Q: The target is an ASCH domain-containing protein from Actinomycetes, possibly just one domain of it: MKALTIRQPWADAIAHQTKRLENRTWKTNYRGLVLIHAAAAPDRTAIVYGPRPDTRSAVIATARISDCHYSDDGRCCGPWGDENVYHWTLTDVSTLPEPVPCKGRLGLWTPAADIVTAVLEQEREAVR

The starting design is a 92-residue minibinder: FDFIDEFKKLLFRTLGEARRRRRRPIELSEEEYEFLARVLRYMEDDDGREAFLEEIQAFVESNPRYDLDPDDLEEIMERIFRRARRYARRLR

Computed backbone of the complex, before any changes:
Amino acid sequence: MKALTIRQPWADAIAHQTKRLENRTWKTNYRGLVLIHAAAAPDRTAIVYGPRPDTRSAVIATARISDCHYSDDGRCCGPWGDENVYHWTLTDVSTLPEPVPCKGRLGLWTPAADIVTAVLEQEREAVR
Amino acid sequence: FDFIDEFKKLLFRTLGEARRRRRRPIELSEEEYEFLARVLRYMEDDDGREAFLEEIQAFVESNPRYDLDPDDLEEIMERIFRRARRYARRLR
């Protein structure tokens, strides 16, 4: 299981809106479960109308990396894609009832076992 | 990593230039692009990339003289490697 650190507001765009890709400069062959982690600092270049997402330094959702492709013009995956990068497509997005606080890391990283356990226990309880 | 010290030197120079967060292009020599293209081949492996980025993040976080926000480190790295990827494509 892997995690991916994403600056706000883009982490919330995945967890609570329609964003279903991540824009990255390198490809991945990883397919499977990924923890969506909100970074410590926001994207200061993003224009946010209305309330700013304020969850930081925490896992906020789970997803699945289902595909990875290079996009020249950024338009292949709807309005969230950047040009001249790889698009890592996300499916099966599920928002956690309670964020799991933890420090983020660069790139696609391996979460500690206690973080994974905390996330999986929340998903079990949510099904109940 | 045999190349880690050389990459740290490159990163240190580019951090000084990119700290202002302007749209100014990062200036890299042809030799630096060739070096980064070799690093990119290493970065194509998911486990190798994770280990490399872990080392870089730990180095930056343990050296306060760089005065670098860790989240800004990812942006600087992406800018550098985006240029290196374009260069590497010209070689293919």

Where do they meet?

A: The binder's third and fourth helices cover the target's Trp26 and Leu106, while its acidic side chains reach the target's Lys2, Arg7, Arg24, Lys103 and Arg105. All structures and binding outcomes here are computed, not measured.

Q: Each step makes replacements in the current lead, initially the starting binder. Might serine in place of Asp46, aspartate in place of Glu75, lysine in place of Arg82 and leucine in place of Arg89 be expected to bind more poorly?

A: Yes, poorer binding is expected. On helix 3, Ser46 loses aspartate's hydrogen bonds to target Thr28, Asn29 and Tyr30. On helix 4, Leu89 cannot hydrogen-bond to target Tyr70, though Asp75 keeps the salt bridge to target Arg7 and Lys82 meets target Val85. The lost bonds may be responsible.

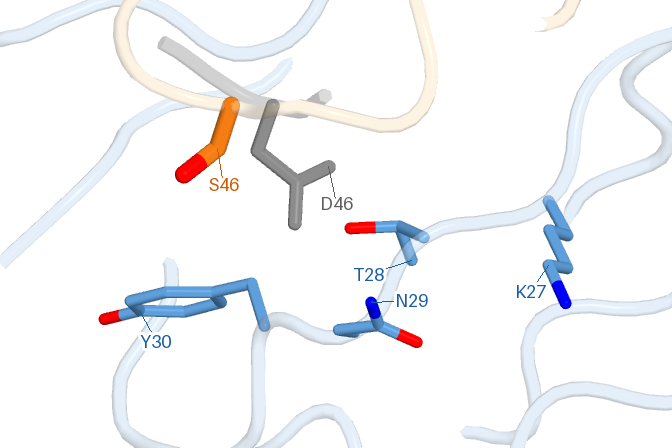
Serine in place of Asp46 near target Thr28, Asn29 and Tyr30, with the old side chain gray, the new orange and target residues blue. Only one of the repeated predictions is pictured each time, with dashes for its possible hydrogen bonds; the description keeps to bonds found in a majority of the models.

Q: Good or bad for binding: valine in place of Ala37, isoleucine in place of Pro70 and asparagine in place of Arg85?

A: Good, by prediction, and this becomes the current lead. On helix 4, Ile70 rests against target Gly104 and Arg105, where proline only grazed target Leu106; that added packing may help. Asn85 keeps the hydrogen bond to target Thr25's backbone but leaves target Tyr86. Position 37 makes no lasting contact.

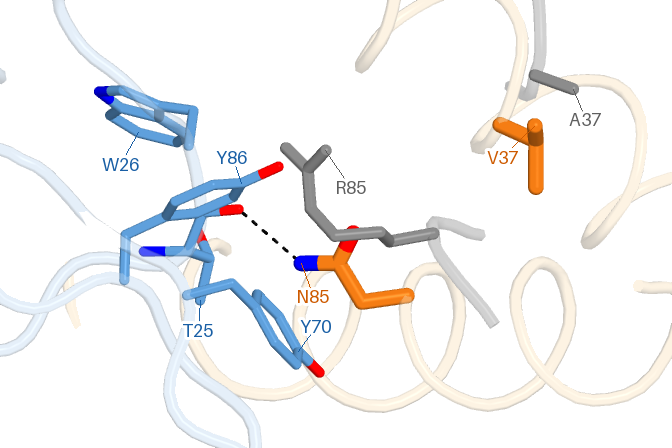
Asparagine in place of Arg85 and valine in place of Ala37, with target Thr25, Trp26 and Tyr86.

Q: Do tryptophan in place of Leu53, asparagine in place of Gln57, glutamate in place of Asp67 and isoleucine in place of Met77 strengthen the binder's hold?

A: Yes, predicted binding strengthens, and all four carry forward. On helix 3, Trp53 keeps leucine's contacts with target Trp26 and Leu106 and adds Gly107, so its broad ring may fill this nonpolar patch better. Asn57 preserves the hydrogen bond to that leucine's backbone, Ile77 skims its side chain, and Glu67 stays free.

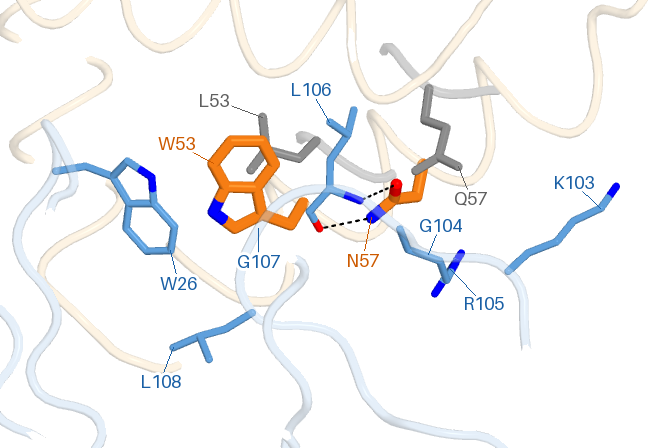
Tryptophan in place of Leu53 and asparagine in place of Gln57, beside target Trp26, Leu106 and Gly107.

Q: Might methionine in place of Phe1, aspartate in place of both Glu30 and Glu75, and methionine in place of Ile77 be expected to weaken binding?

A: No; modelled binding is similar, so the lead stands. Binder positions 1 and 30 lie off the interface, Asp75 still pairs with target Arg7, and Met77 brushes target Leu106 as isoleucine does.

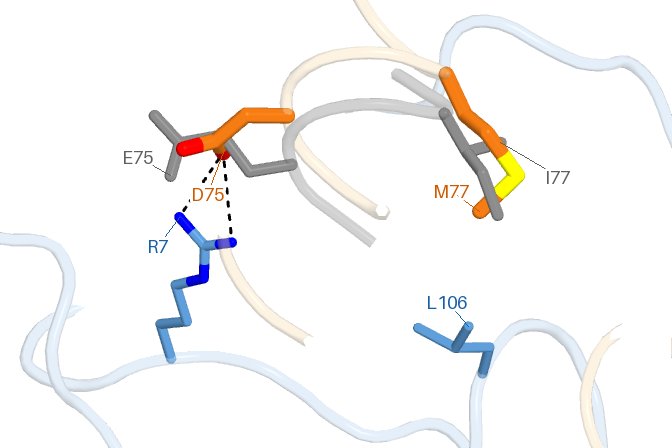
Aspartate in place of Glu75 and methionine in place of Ile77, with target Arg7 and Leu106.

Q: Good or bad for binding: aspartate in place of Glu44, tyrosine in place of Glu50 and leucine in place of Trp53?

A: Very bad, in the prediction. Neutral Tyr50, on helix 3, loses the salt bridge to target Lys2. The smaller Leu53 keeps target Trp26 but lets go of Leu106 and Gly107. Those losses seem to outweigh a new salt bridge from Asp44, on helix 2, to target Lys27.

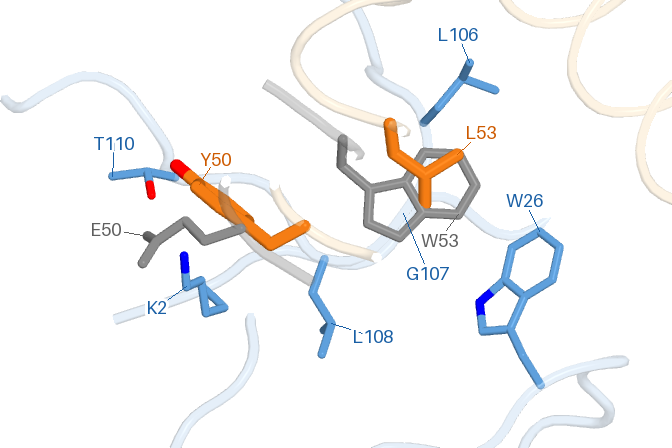
Leucine in place of Trp53 and tyrosine in place of Glu50, near target Lys2, Trp26 and Leu106.

Q: Do threonine in place of Asp71 and glutamine in place of Asn85 strengthen the hold?

A: No, computed binding weakens. On helix 4, Asp71 hydrogen-bonds to the backbone of target Ala40 and Ala41, whereas Thr71 merely leans on target Arg7 and Ala41. Gln85 retains its bond to target Thr25, making position 71 the likelier cause.

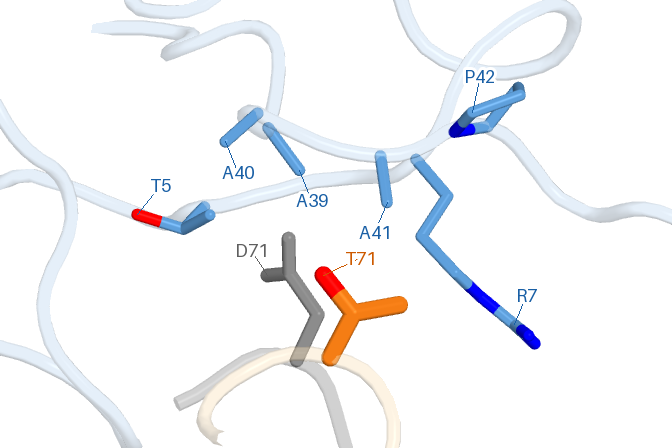
Threonine in place of Asp71, beside target Arg7, Ala40 and Ala41.

Q: Might leucine in place of Phe35 and aspartate in place of Glu75 be expected to bind more poorly?

A: No; better binding is predicted, making this the current lead. Neither replacement's contacts explain it: position 35, on helix 2, stays off the target, and Asp75 loses the salt bridge to target Arg7. The gain may be indirect, as binder Glu67 now pairs with target Lys103 and binder Ile77 settles against target Leu106.

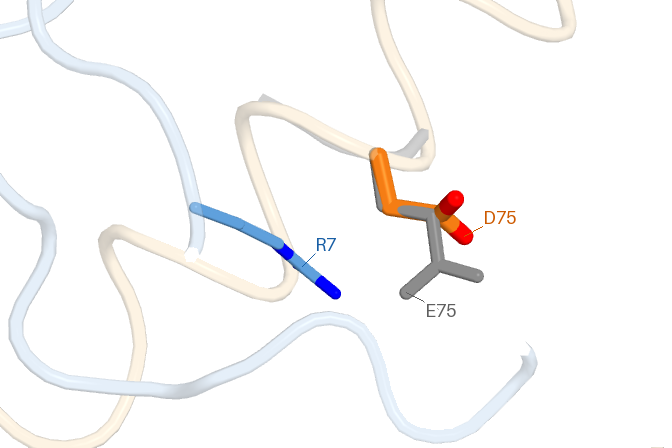
Aspartate in place of Glu75, near target Arg7.

Q: Good or bad for binding: glutamine in place of Ala51 and glutamate in place of both Ala58 and Arg86?

A: Neither, by prediction, and none is kept. Binder positions 51 and 86 make no lasting contact. Glu58, on helix 3, only grazes target Arg105, as alanine does, so the added charge finds no salt bridge.

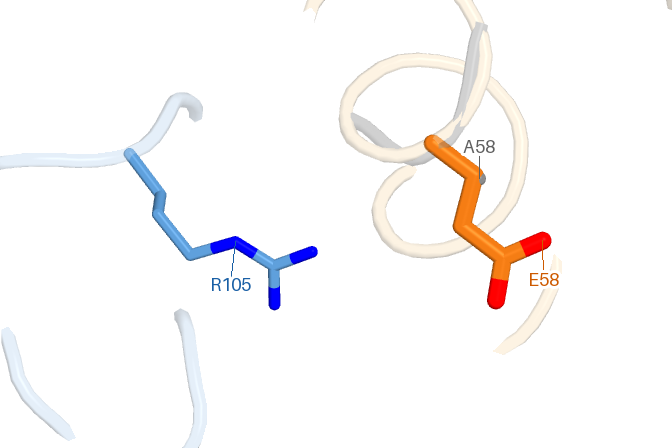
Glutamate in place of Ala58, near target Arg105.

Q: Do arginine in place of Glu50, tyrosine in place of Glu61, valine in place of Glu67 and proline in place of Leu73 strengthen the hold?

A: No, predicted binding is far weaker. The three glutamates lose their salt bridges to target Lys2, Arg105 and Lys103, respectively. Pro73 gives up packing against target Leu106 and may also distort helix 4.

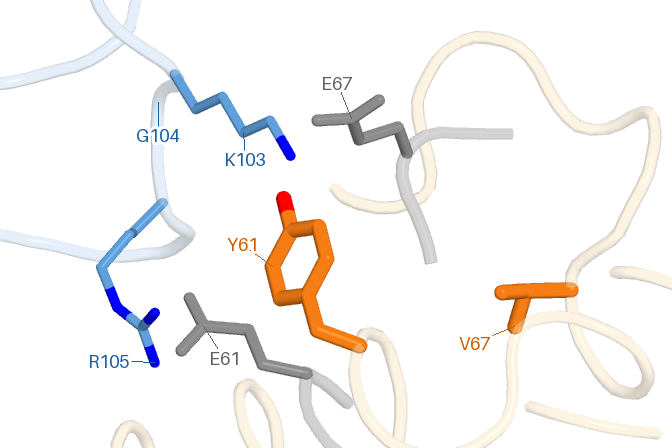
Tyrosine in place of Glu61 and valine in place of Glu67, near target Lys103 and Arg105.

Q: Might glutamate in place of Arg20, aspartate in place of Glu30 and methionine in place of Arg49 be expected to weaken binding?

A: Yes, much poorer binding is expected. Binder positions 20 and 30 are off the interface. On helix 3, Arg49 lies against target Trp26 and Leu108 and hydrogen-bonds to Thr28, despite the like charge of target Lys2 nearby. Met49 keeps only the tryptophan contact, and binder Glu67 loses its salt bridge, but the cause isn't isolated.

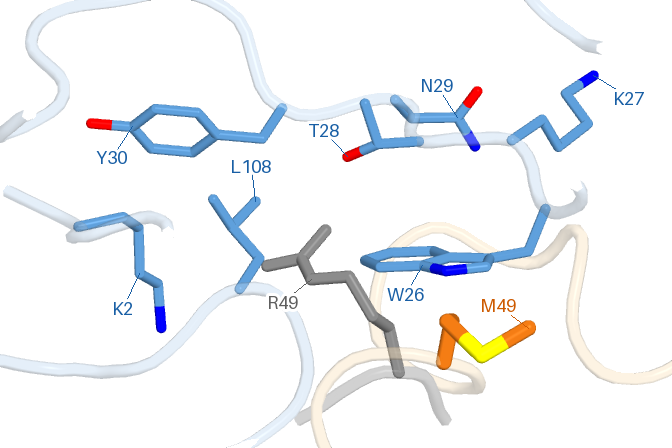
Methionine in place of Arg49, near target Trp26, Thr28 and Leu108.

Q: Good or bad for binding: histidine in place of Glu50 and tryptophan in place of Phe81?

A: Bad, as modelled. His50 forfeits the salt bridge to target Lys2. On helix 4, Trp81 meets target Trp26 just as phenylalanine does, while binder Leu73 and Ile77 lose target Leu106. The missing charge or the larger ring could be responsible.

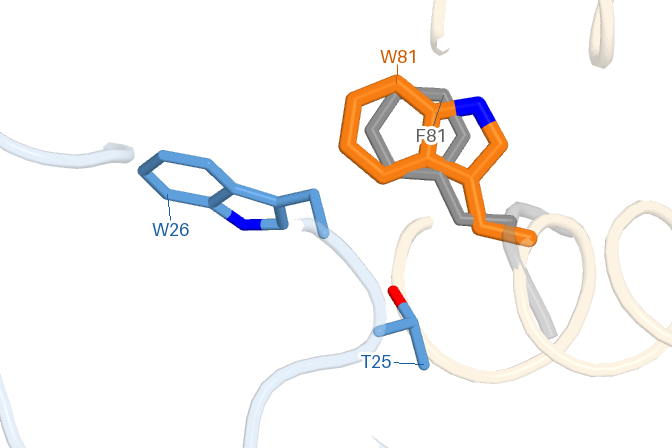
Tryptophan in place of Phe81, beside target Thr25 and Trp26.

Q: Do alanine in place of Asn57 and aspartate in place of Glu78 strengthen the hold?

A: No, computed binding falls sharply. Ala57 has no polar side chain to bond with target Leu106's backbone, and it loses target Arg105 too. On helix 4, the shorter Asp78 still hydrogen-bonds to target Thr25 but no longer reaches its backbone or target Arg24. Both losses plausibly matter.

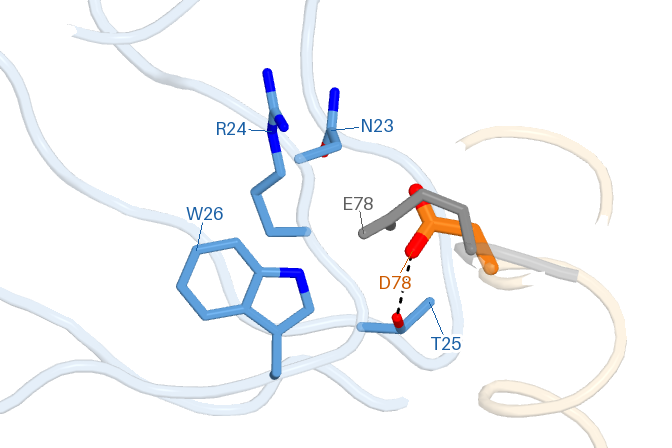
Aspartate in place of Glu78, beside target Arg24 and Thr25.

Q: Might tryptophan in place of both Arg49 and Glu61, tyrosine in place of Trp53 and methionine in place of Ile70 be expected to bind more poorly?

A: Yes, poorer binding is expected, despite broader contact. Trp49 spreads onto target Tyr30, Tyr53 adds a hydrogen bond to target Trp26, and Met70 adds target Gly104. However, Trp61 trades the salt bridge to target Arg105 for packing, and binder Leu40 and Ile77 lose their contacts, which may cost more.

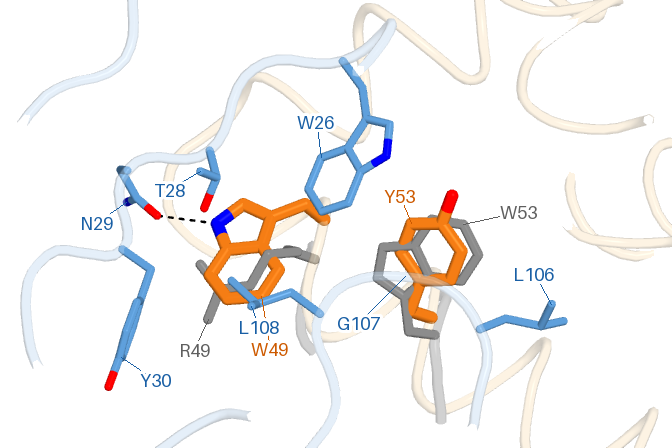
Tryptophan in place of Arg49 and tyrosine in place of Trp53, near target Trp26, Tyr30 and Leu106.

Q: Good or bad for binding: tyrosine in place of both Glu44 and Glu61, glutamine in place of Asp45 and threonine in place of Phe81?

A: Very bad, by prediction. Thr81 hydrogen-bonds to target Thr25 but abandons Trp26, and Tyr61 swaps its salt bridge for a bond to target Gly104's backbone. Tyr44 adds contact with target Trp26, apparently too little to compensate. Gln45, in a loop, loses a faint contact with target Asn29.

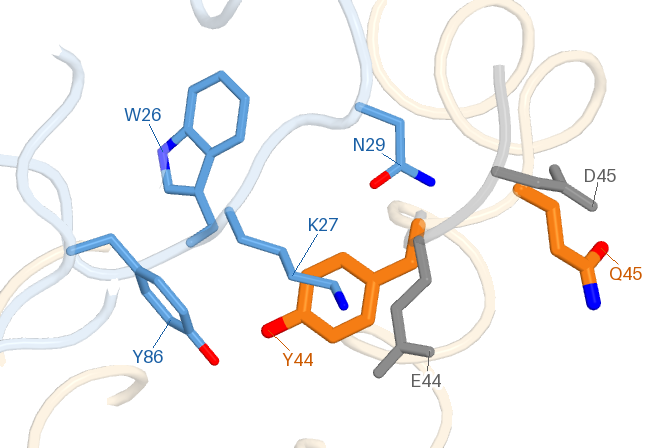
Tyrosine in place of Glu44 and glutamine in place of Asp45, near target Trp26, Lys27 and Asn29.

Q: Do threonine in place of Arg24 and serine in place of Arg49 strengthen the hold?

A: No, predicted binding stays roughly level, and the lead remains. Binder position 24 is in a loop off the interface. Ser49 gives up most of arginine's contacts but also removes the like charge near target Lys2, while binder Asp46 engages target Tyr30. Arg49 thus seems dispensable, leaving the methionine variant's drop unexplained.

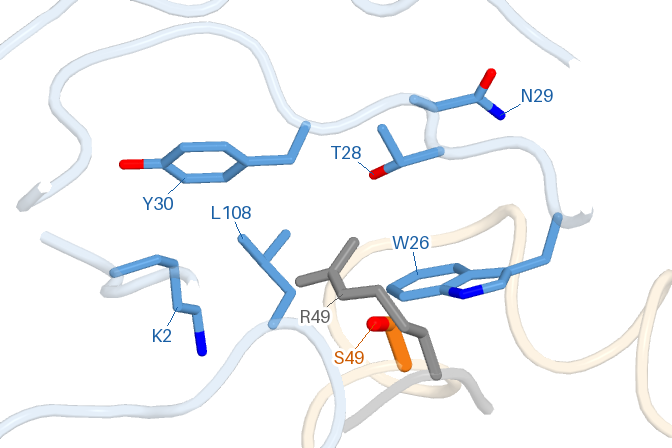
Serine in place of Arg49, near target Lys2, Trp26 and Leu108.

Q: Might valine in place of Glu44, glutamate in place of Asp46, phenylalanine in place of Asn57 and leucine in place of Glu78 be expected to weaken binding?

A: Yes, far poorer binding is expected, and the variant cannot be reliably placed on the target, so its contacts are unknown. Nonpolar Phe57 and Leu78 could not make their predecessors' hydrogen bonds to target Leu106 and Thr25, which may contribute.

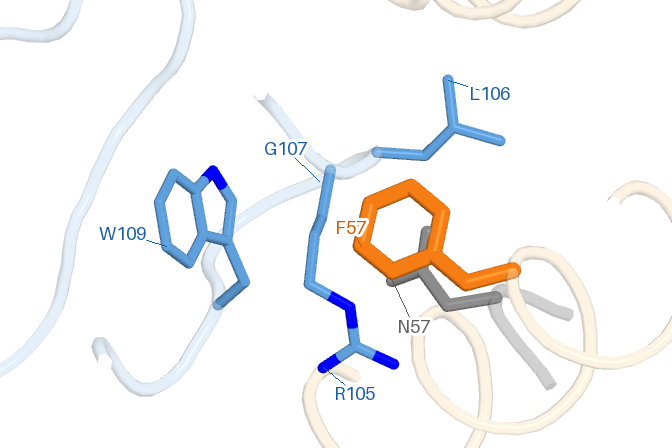
Phenylalanine in place of Asn57, laid onto the earlier design's pose beside target Arg105 and Leu106.

Q: Good or bad for binding: methionine in place of Glu44 and arginine in place of Tyr66?

A: Very bad, as computed. Met44 still touches target Lys27, and Arg66, on helix 4, loses only a glancing contact with target Lys103, so direct contacts explain little. Removing an acid and adding a base near these lysines may be unfavorable, and binder Leu40 also leaves target Trp26.

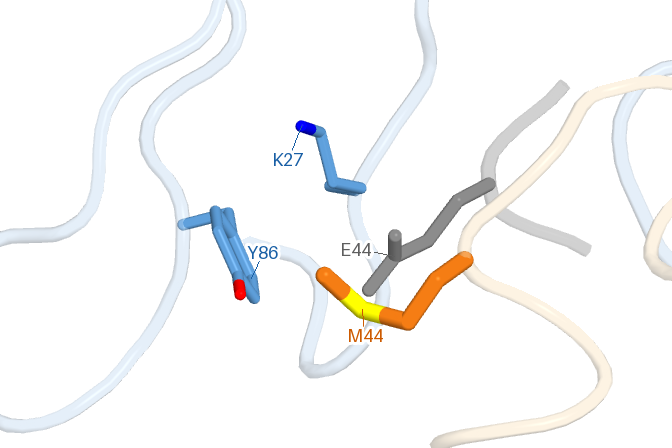
Methionine in place of Glu44, with target Lys27 and Tyr86.

Q: Which design comes out best?

A: The lead from step seven, which also carries steps two and three. It has a confidently modelled interface and is predicted to bind far better than the start: FDFIDEFKKLLFRTLGEARRRRRRPIELSEEEYELLVRVLRYMEDDDGREAFWEEINAFVESNPRYELDIDDLEDIIERIFRRANRYARRLR

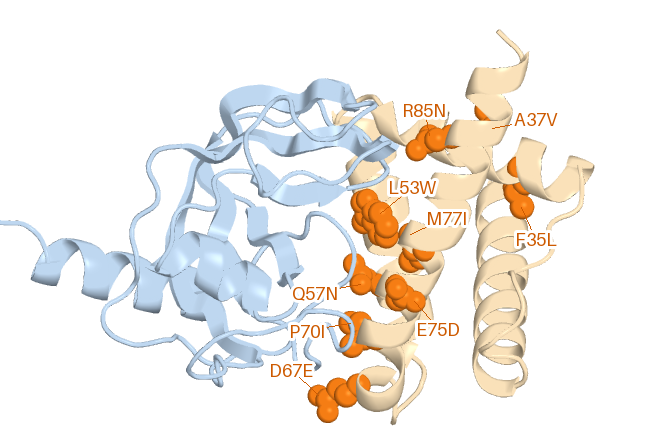
The final complex, with the target pale blue, the binder pale orange and side chains that differ from the start as orange spheres.

Q: What does this target want from a binder?

A: The predictions favor nonpolar cover for target Trp26 and Leu106. Binder Trp53 spans both, with Leu40, Met43 and Phe81 on the tryptophan and Ile70, Leu73 and Ile77 on the leucine. They also favor hydrogen bonds to the target's backbone from binder Asn57, Asp71, Glu78 and Asn85. Around that core, binder glutamates 44, 50, 61, 67 and 74 complement the target's Lys27, Lys2, Arg105, Lys103 and Arg24.

The predictions disfavor shrinking the binder's Trp53 or Phe81, removing those backbone bonds, or trading those acids for bulky neutral or positive side chains. Since replacements always come in groups, each position's importance remains an inference.